The target is the ribonuclease P protein component from Candidatus Portnoybacteria.

Target sequence: MLARINRLSKQKDFEAVFKNGGWQQNKYLAVRFMQNGQLASRSAVVVSAKVTKKAVLRNKIRRQITETLAQSWSDIKKGQDLVWVAKNQIITLEPSAIRQVVQELLKRAKLYVR

Starting nanobody, numbered sequentially along its chain: QVQLVESGGGSVQAGGSLRLSCAASGSVSSILYMAWFRQAPGKGREGVAVILPFAYYADAVKGRFTISQDNAKNTLYLQMNSLKPEDTAMYYCAAVTLFSGSGGILKPSEYQYWGQGTQVTVSS

Co-folded model of the target and the binder:
């Protein structure tokens, strides 16, 4: 679970990321990201009903993505706003595969400090 | 393959209301988000409203238009209140299945699929 200061929640901040951010994606997941002008990085995960109508499954997917981020948070660049958007094919993945997809996208987006 | 079909356009007096609908069919599970655009005579297409996960609006329509969606019916709606002659345009539904560039959620170049449009005409 990410600390409160690392959670992106305000509508204006989402809009900024979607208007101005870079992106990386594969067939399971997309991430949009931009520098936010602050010290702390922030993240949000969007799993719409278009992915699955089952709220329990949407929450499970959201938690798996968030837990992966939390476990490696110190390795992620500071001052970044990240918005993750799940695609419907993510429902076919086991939790370990979801973790690998998140890590792949962080690497491709050059969002790791090293 | 995604197909988008708009409906609900028409003619109305200034101050009136219209509700547009956009039915999505085909590979609807591949849609990341949908939006409304419009094109006035002699102008380019401009973003009107999009929802993901919050609703975002062009400045010209804030407070007057409301975007909503019904995921069970794969339908996007645009409730248009307090219509002005400046709102006269062909209104298009559009969908994103892949992030395509450095544009934005209200830029036409972000969207891969488009409907045929529905005409809205507002007379003074």
């Amino acid at each position: 679970m990410l600390a409160r200061i690392n959670r992106l929640s305000k509508q204006k901040d989402f809009e900024a990321v979607f208007k101005n951010g870079g992106w990386q994606q594969n067939k399971y997941l997309a991430v949009r990201f931009m520098q936010n002008g602050q010290l702390a990085s922030r993240s949000a995960v969007v799993v719409s009903a278009k992915v699955t109508k089952k709220a329990v499954l949407r929450n499970k997917i959201r938690r798996q993505i968030t837990e992966t981020l939390a476990q490696s948070w110190s390795d992620i660049k500071k001052g970044q706003d990240l918005v993750w958007v799940a695609k419907n094919q993510i429902i076919t993945l086991e939790p370990s595969a979801i973790r690998q997809v998140v890590q792949e996208l962080l690497k491709r987006a050059k969002l790791y400090v090293r | 393959q995604v197909q988008l079909v708009e409906s609900g356009g028409g003619s109305v007096q200034a101050g009136g209301s219209l509700r547009l609908s956009c039915a999505a069919s085909g590979s609807v599970s591949s849609i990341l988000y949908m939006a409304w655009f419009r094109q006035a005579p002699g102008k380019g297409r401009e973003g009107v409203a999009v929802i993901l996960p919050f609703a975002y609006y062009a400045d010209a329509v804030k407070g007057r238009f409301t975007i909503s969606q019904d995921n069970a019916k794969n339908t996007l709606y645009l409730q248009m209140n307090s219509l002005k002659p400046e709102d006269t345009a062909m209104y298009y539904c559009a969908a994103v299945t892949l992030f395509s560039g450095s544009g934005g959620i209200l830029k036409p170049s972000e969207y891969q699929y488009w409907g045929q449009g529905t005409q809205v005409t507002v007379s003074s």

All structures here are modeled, and every effect on binding is a prediction drawn from them, not a measurement.

The first variant has tyrosine in place of Ser29 in CDR1 and glutamine in place of Ala55 in CDR2. The predicted effect is negative. In the parent sequence, Ser29 rests against the target's Asn88, and Ala55 makes a backbone hydrogen bond to the target's Gln11. Both replacements are larger and may crowd these sites, but the variant cannot be placed reliably on the target, and neither substitution can be singled out.

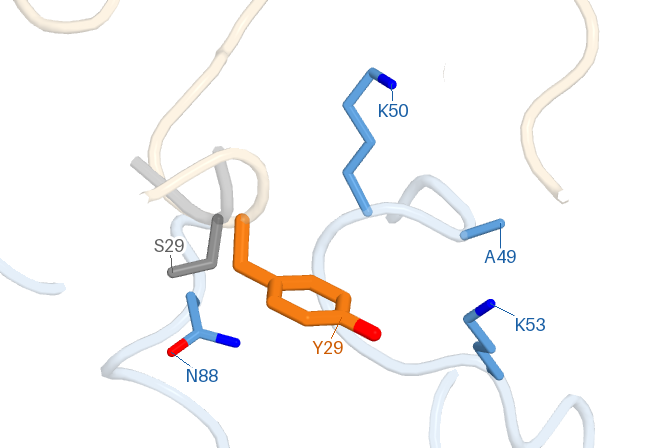
Tyrosine in place of Ser29 near Ala49, Lys50, Lys53 and Asn88, with the old side chain gray, the new one orange and target residues blue. Dashes in these pictures mark polar contacts in a single prediction; only those that persist from model to model count as bonds in the text.

With leucine in place of Phe99 in CDR3, predicted binding is reduced. The phenylalanine lies against Phe18, Trp23, Ala30 and Arg32 of the target, while its backbone hydrogen-bonds to Gln25. The leucine variant has no dependable modeled position. Since leucine is also hydrophobic, the inference is that this site needs something more, probably the broad, flat face of a ring.

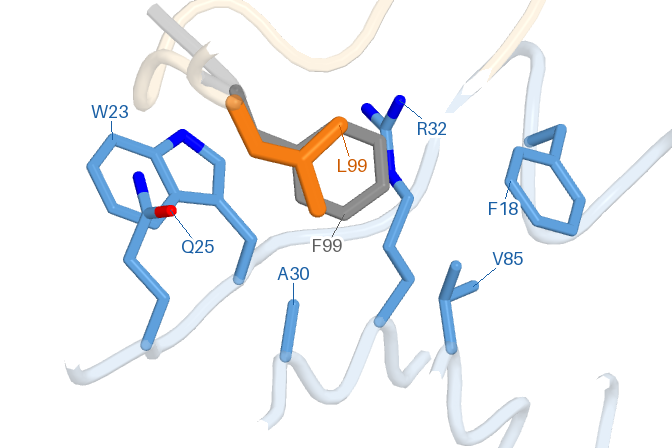
Leucine in place of Phe99, with the target's Phe18, Trp23, Gln25, Ala30, Arg32 and Val85.

Aspartate in place of Leu98 and arginine in place of Ser100, both in CDR3, are expected to help greatly. Leu98 leans on the target's Gln25, whereas Asp98 forms a salt bridge with the target's Lys87. Arg100, like the serine before it, only grazes the target's Trp23. Elsewhere, the binder's Phe99 gains contact with Val85, and its Pro53 loses contact with Val46. Pairing a carboxylate with a lysine is the most plausible source of the gain, though the two substitutions are not separated. This variant becomes the parent sequence.

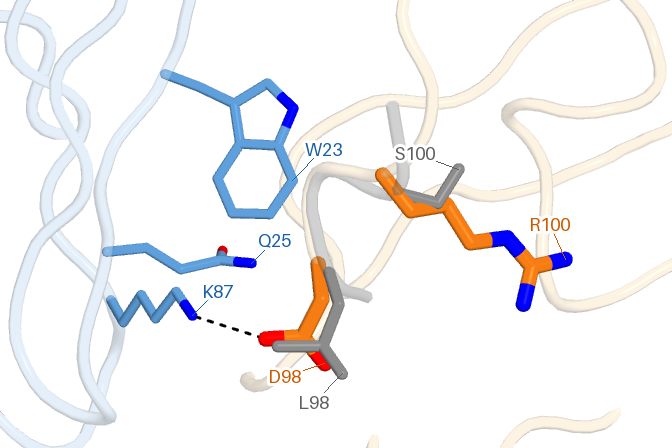
Aspartate in place of Leu98 and arginine in place of Ser100, with the target's Trp23, Gln25 and Lys87.

Next come alanine in place of Ser30 in CDR1 and proline in place of Tyr56 in CDR2. The predicted effect is strongly negative. Position 30 only brushes the target's Asn88 with either side chain. Tyr56, however, lies against Gln11 and Glu15 on a target helix and hydrogen-bonds to their backbone, and proline keeps only the contact with Glu15. The binder's Ala55 also loses its hydrogen bond to Gln11, and Pro53 trades the target's Phe14 for Val46. Proline restricts the backbone and may reshape CDR2, making it the likelier cause.

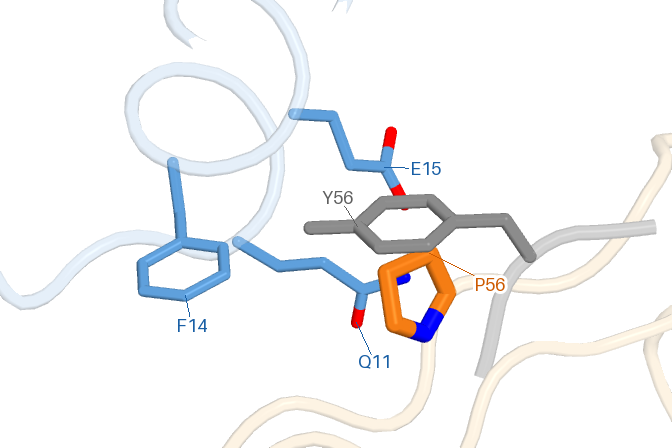
Proline in place of Tyr56, with the target's Gln11, Phe14 and Glu15.

Valine in place of Tyr56, on its own, is expected to hurt. It still touches the target's Glu15 but gives up the contact with Gln11 and the hydrogen bonds to the helix backbone. The binder's Pro53 regains Val46, which does not compensate. A short, nonpolar side chain seems unable to replace the reach and hydrogen bonding of tyrosine.

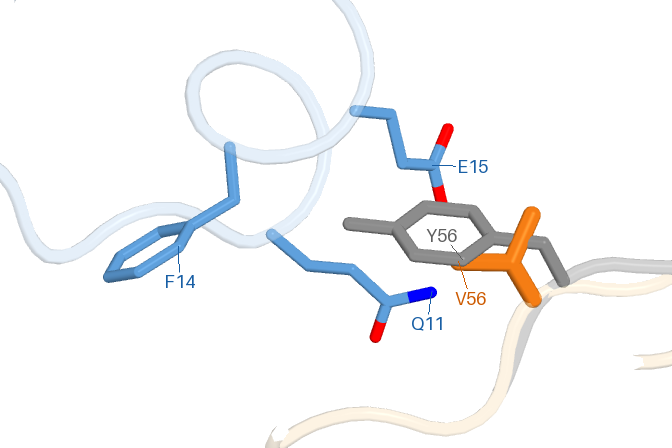
Valine in place of Tyr56, beside Gln11, Phe14 and Glu15 of the target.

When aspartate in place of Phe54 in CDR2 is combined with arginine in place of Asp98, predicted binding is sharply reduced. The parent's Phe54 covers the target's Gln11 and Phe14, and its Asp98 pairs with Lys87. Modeling finds no trustworthy arrangement for the variant. Either change could be responsible: one brings a charge to an aromatic contact, and the other puts a positive side chain where it may repel the lysine.

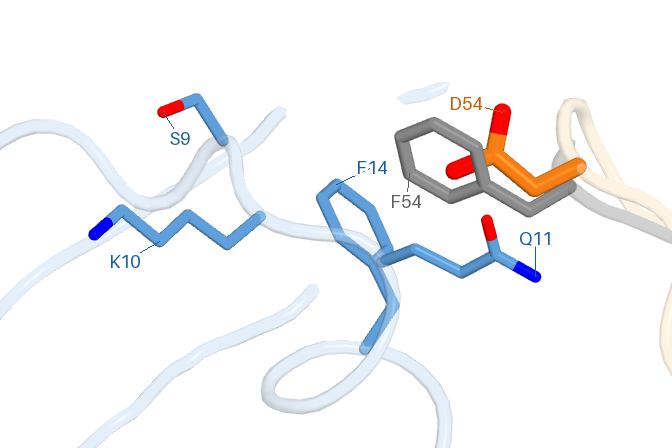
Aspartate in place of Phe54, with the variant laid onto the parent's pose, near the target's Ser9, Lys10, Gln11 and Phe14.

Another CDR3 variant carries leucine in place of Arg100 and alanine in place of Gly101, and the predicted effect is negative. Position 100 stays at the fringe of the target's Trp23. Gly101 makes a backbone hydrogen bond to that tryptophan, whereas Ala101 has only glancing contact with Trp23 and Arg32. The binder's Pro53 again picks up Val46. Glycine may permit a backbone shape that the hydrogen bond requires, although losing the arginine could also matter.

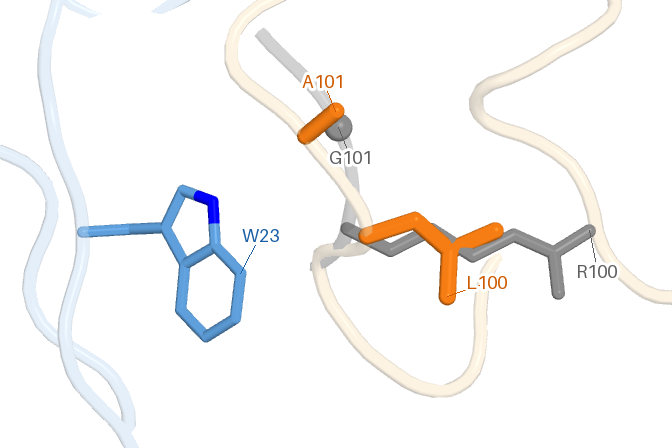
Alanine in place of Gly101 and leucine in place of Arg100, beside the target's Trp23.

Phenylalanine in place of Tyr56, together with leucine in place of Phe99, is expected to hurt badly. Phe56 lies against the target's Gln11, Phe14 and Glu15 but, having no hydroxyl, loses the hydrogen bonds to the helix backbone. Leu99 keeps its backbone hydrogen bond to Gln25 yet loses the ring's contacts with Phe18, Trp23, Ala30, Arg32 and Val85 of the target. Contact between the binder's Pro53 and Val46 returns here too. Leu99 is already unfavorable alone in the starting design, so the cost of removing the hydroxyl remains uncertain.

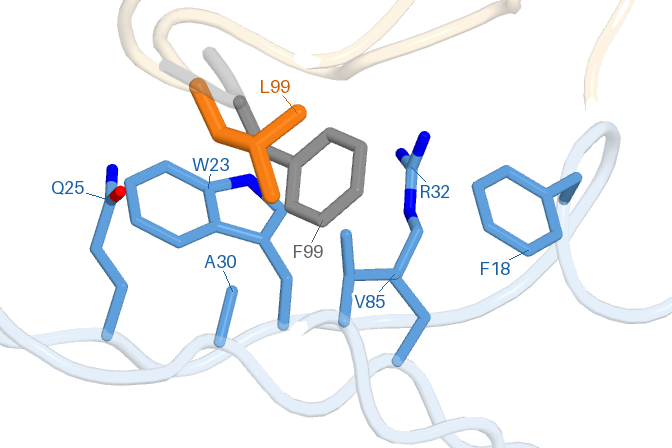
Leucine in place of Phe99, among the target's Phe18, Trp23, Gln25, Ala30, Arg32 and Val85.

With aspartate in place of Glu110 in CDR3, predicted binding is improved. Although Glu110 forms a salt bridge with the target's Arg32 in the starting design, it has no consistent target contact in the current parent, and neither does Asp110. What appears instead is a contact between the binder's Ile105 and the target's Lys19. Shortening the acidic side chain may let the loop settle differently, but contacts at position 110 do not explain the gain. This variant is the new parent sequence.

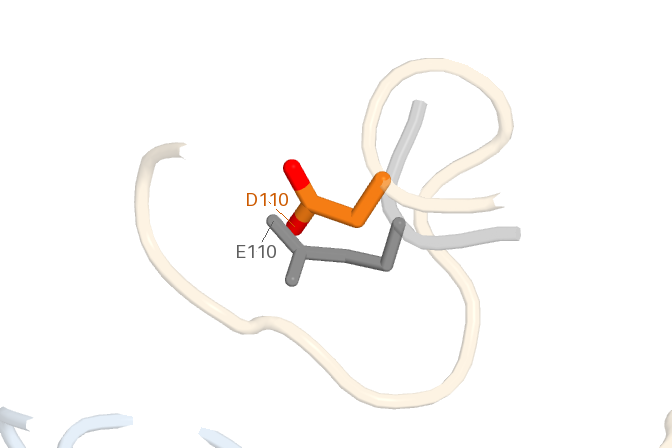
Aspartate in place of Glu110, with no target residue close enough to be drawn.

For isoleucine in place of Pro53 in CDR2 plus valine in place of Ile105 in CDR3, the predicted effect is strongly negative. Ile53 touches the target's Phe14 and Val46, just as proline does in this parent. Ile105 spans the target's Phe18 and Lys19, while the shorter valine reaches only Phe18. That lost reach may contribute, as may the loss of proline's rigidity, but the contacts hardly account for so large an effect.

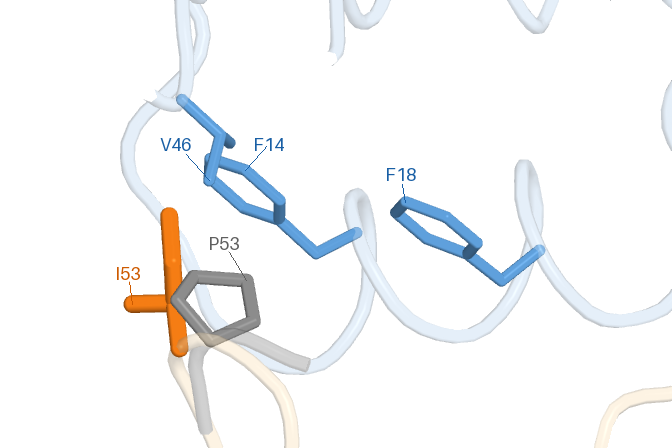
Isoleucine in place of Pro53, with the target's Phe14, Phe18 and Val46.

Tryptophan in place of Gly103 in CDR3, again with valine in place of Ile105, greatly reduces predicted binding. In the parent, the backbone of Gly103 hydrogen-bonds to the target's Arg32, and Ile105 rests on Phe18 and Lys19. The variant's position on the target is too uncertain to interpret. A bulky indole may not fit where the loop runs so close to the target, though the valine could share the blame.

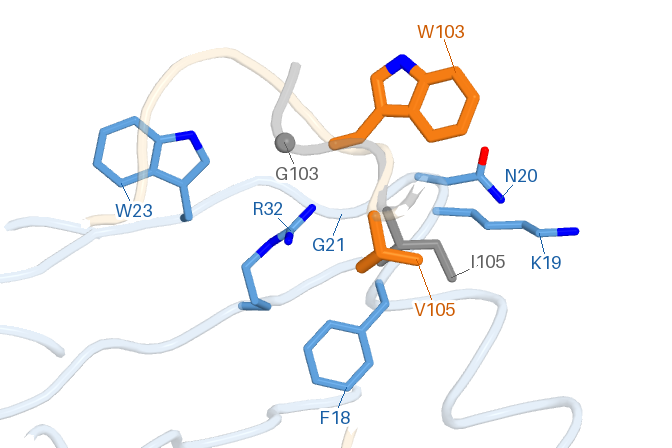
Tryptophan in place of Gly103 and valine in place of Ile105, with the target's Phe18, Lys19, Asn20, Gly21, Trp23 and Arg32.

Arginine in place of Tyr56 is expected to hurt severely. The tyrosine's contacts with the target's Gln11 and Glu15 give way to a complex that cannot be modeled reliably. Arginine can donate hydrogen bonds and might seem a natural partner for Glu15, but a flexible, charged chain apparently cannot stand in for a rigid ring with a well-placed hydroxyl.

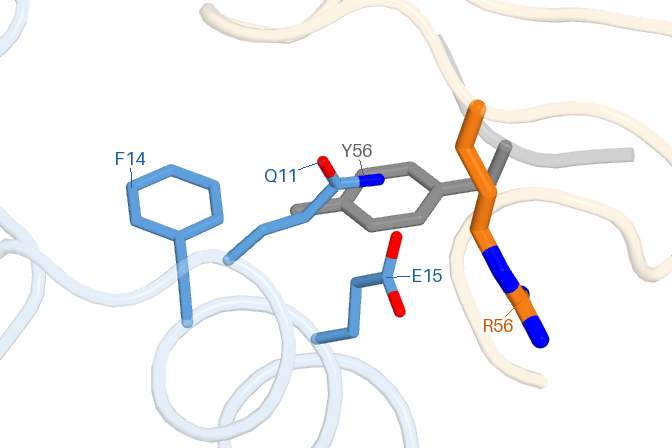
Arginine in place of Tyr56, near the target's Gln11, Phe14 and Glu15.

The following variant has valine in place of Leu52 in CDR2 and proline in place of Asp98. Predicted binding falls steeply. The parent's Leu52 contacts the target's Phe18, and its Asp98 bridges to Lys87, while the variant yields no credible placement. Valine may be too short to reach the ring, and proline both removes the charge and constrains CDR3. Their separate effects are unknown.

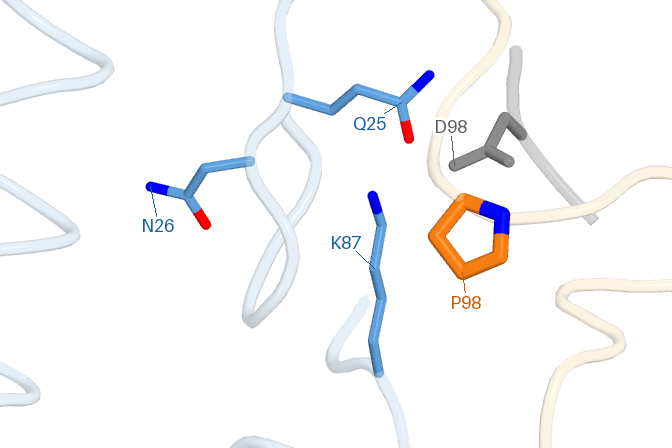
Proline in place of Asp98, with the target's Gln25, Asn26 and Lys87.

With isoleucine alone in place of Phe99, the predicted effect is strongly negative. In this parent, the ring lies on Trp23, Ala30 and Arg32 of the target's strands, and the backbone hydrogen-bonds to Gln25. No convincing complex emerges with isoleucine. Together with the leucine result, this suggests that a branched aliphatic side chain cannot cover the surface as an aromatic ring does.

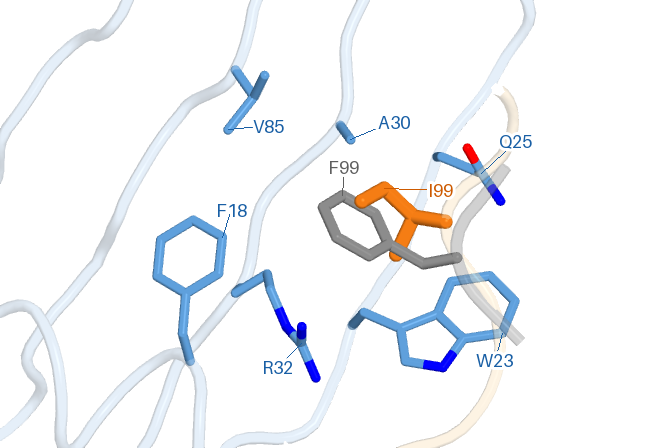
Isoleucine in place of Phe99, with the target's Phe18, Trp23, Gln25, Ala30, Arg32 and Val85.

Combining glycine in place of Leu32 in CDR1 with isoleucine in place of Phe99 is expected to hurt greatly. Glycine removes a side chain that rests against the target's Lys87, and isoleucine removes the ring from Trp23, Ala30 and Arg32. The modeled placement is again unreliable. Because Ile99 is so unfavorable by itself, the variant says little about position 32.

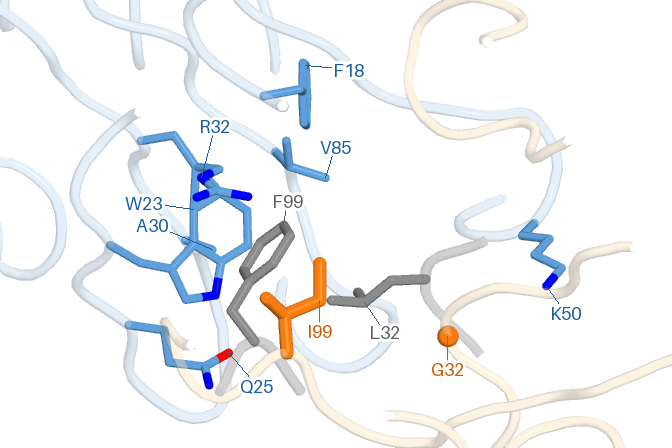
Isoleucine in place of Phe99 and glycine in place of Leu32, with the target's Phe18, Trp23, Gln25, Ala30, Arg32, Lys50 and Val85.

With tyrosine in place of Phe54 and threonine in place of Gly103, predicted binding is much reduced. Tyr54 keeps the contacts with the target's Gln11 and Phe14 and adds a hydrogen bond to the backbone of Ser9. Thr103 touches the target's Asn20 but loses glycine's backbone hydrogen bond to Arg32. The threonine is the more suspect change, although neither is tested alone. An added hydrogen bond does not guarantee a better design overall.

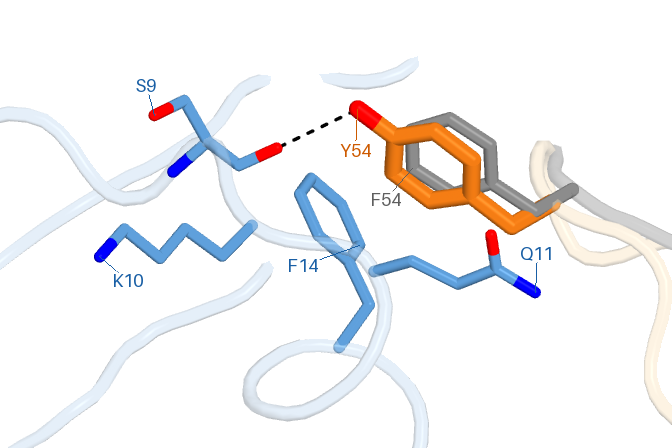
Tyrosine in place of Phe54, with the target's Ser9, Lys10, Gln11 and Phe14.

The best design therefore carries aspartate in place of Leu98, arginine in place of Ser100 and aspartate in place of Glu110. Its predicted binding is much improved over the start, and its interface is modeled with moderate confidence.

Final sequence: QVQLVESGGGSVQAGGSLRLSCAASGSVSSILYMAWFRQAPGKGREGVAVILPFAYYADAVKGRFTISQDNAKNTLYLQMNSLKPEDTAMYYCAAVTDFRGSGGILKPSDYQYWGQGTQVTVSS

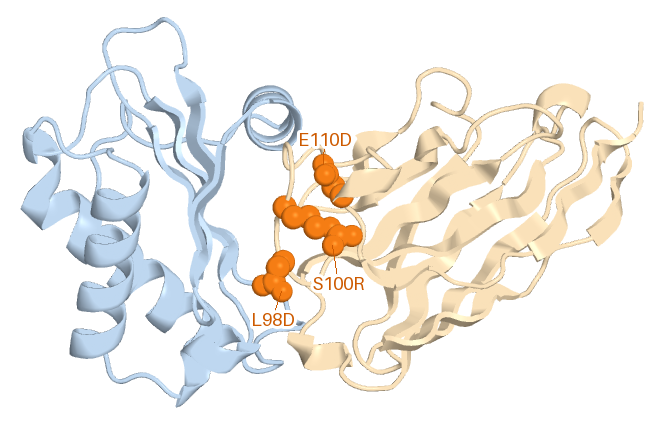
The whole final complex, with the target pale blue, the binder pale orange and the side chains that differ from the start as orange spheres.

Against this target, the predictions most clearly favor keeping aromatic residues at binder positions 56 and 99. Tyr56 supplies a ring and hydrogen bonds to the target helix at Gln11 and Glu15, and valine and arginine both do worse there. Phe99 covers the target's Trp23, Ala30 and Arg32, where leucine and isoleucine fall short. The predictions also favor the shorter aspartate at position 110, apparently for an indirect reason.

Paired substitutions give more tentative guidance. They favor an acidic residue at binder position 98, facing the target's Lys87, accompanied by Arg100. They favor glycines at 101 and 103, whose backbones hydrogen-bond to the target's Trp23 and Arg32, and hydrophobic side chains at Leu52, Pro53, Phe54 and Ile105, mainly around the target's Phe14 and Phe18. The binder's Ser29, Ile31 and Leu32, with framework residues Gln69 and Asn71, complete the interface at the target's Ala49, Lys50, Lys87 and Asn88, but their individual importance is untested. On these predictions, a designer should avoid removing the aromatic rings, adding side chains to the two contacting CDR3 glycines, shortening the hydrophobic contacts or placing a positive charge opposite Lys87.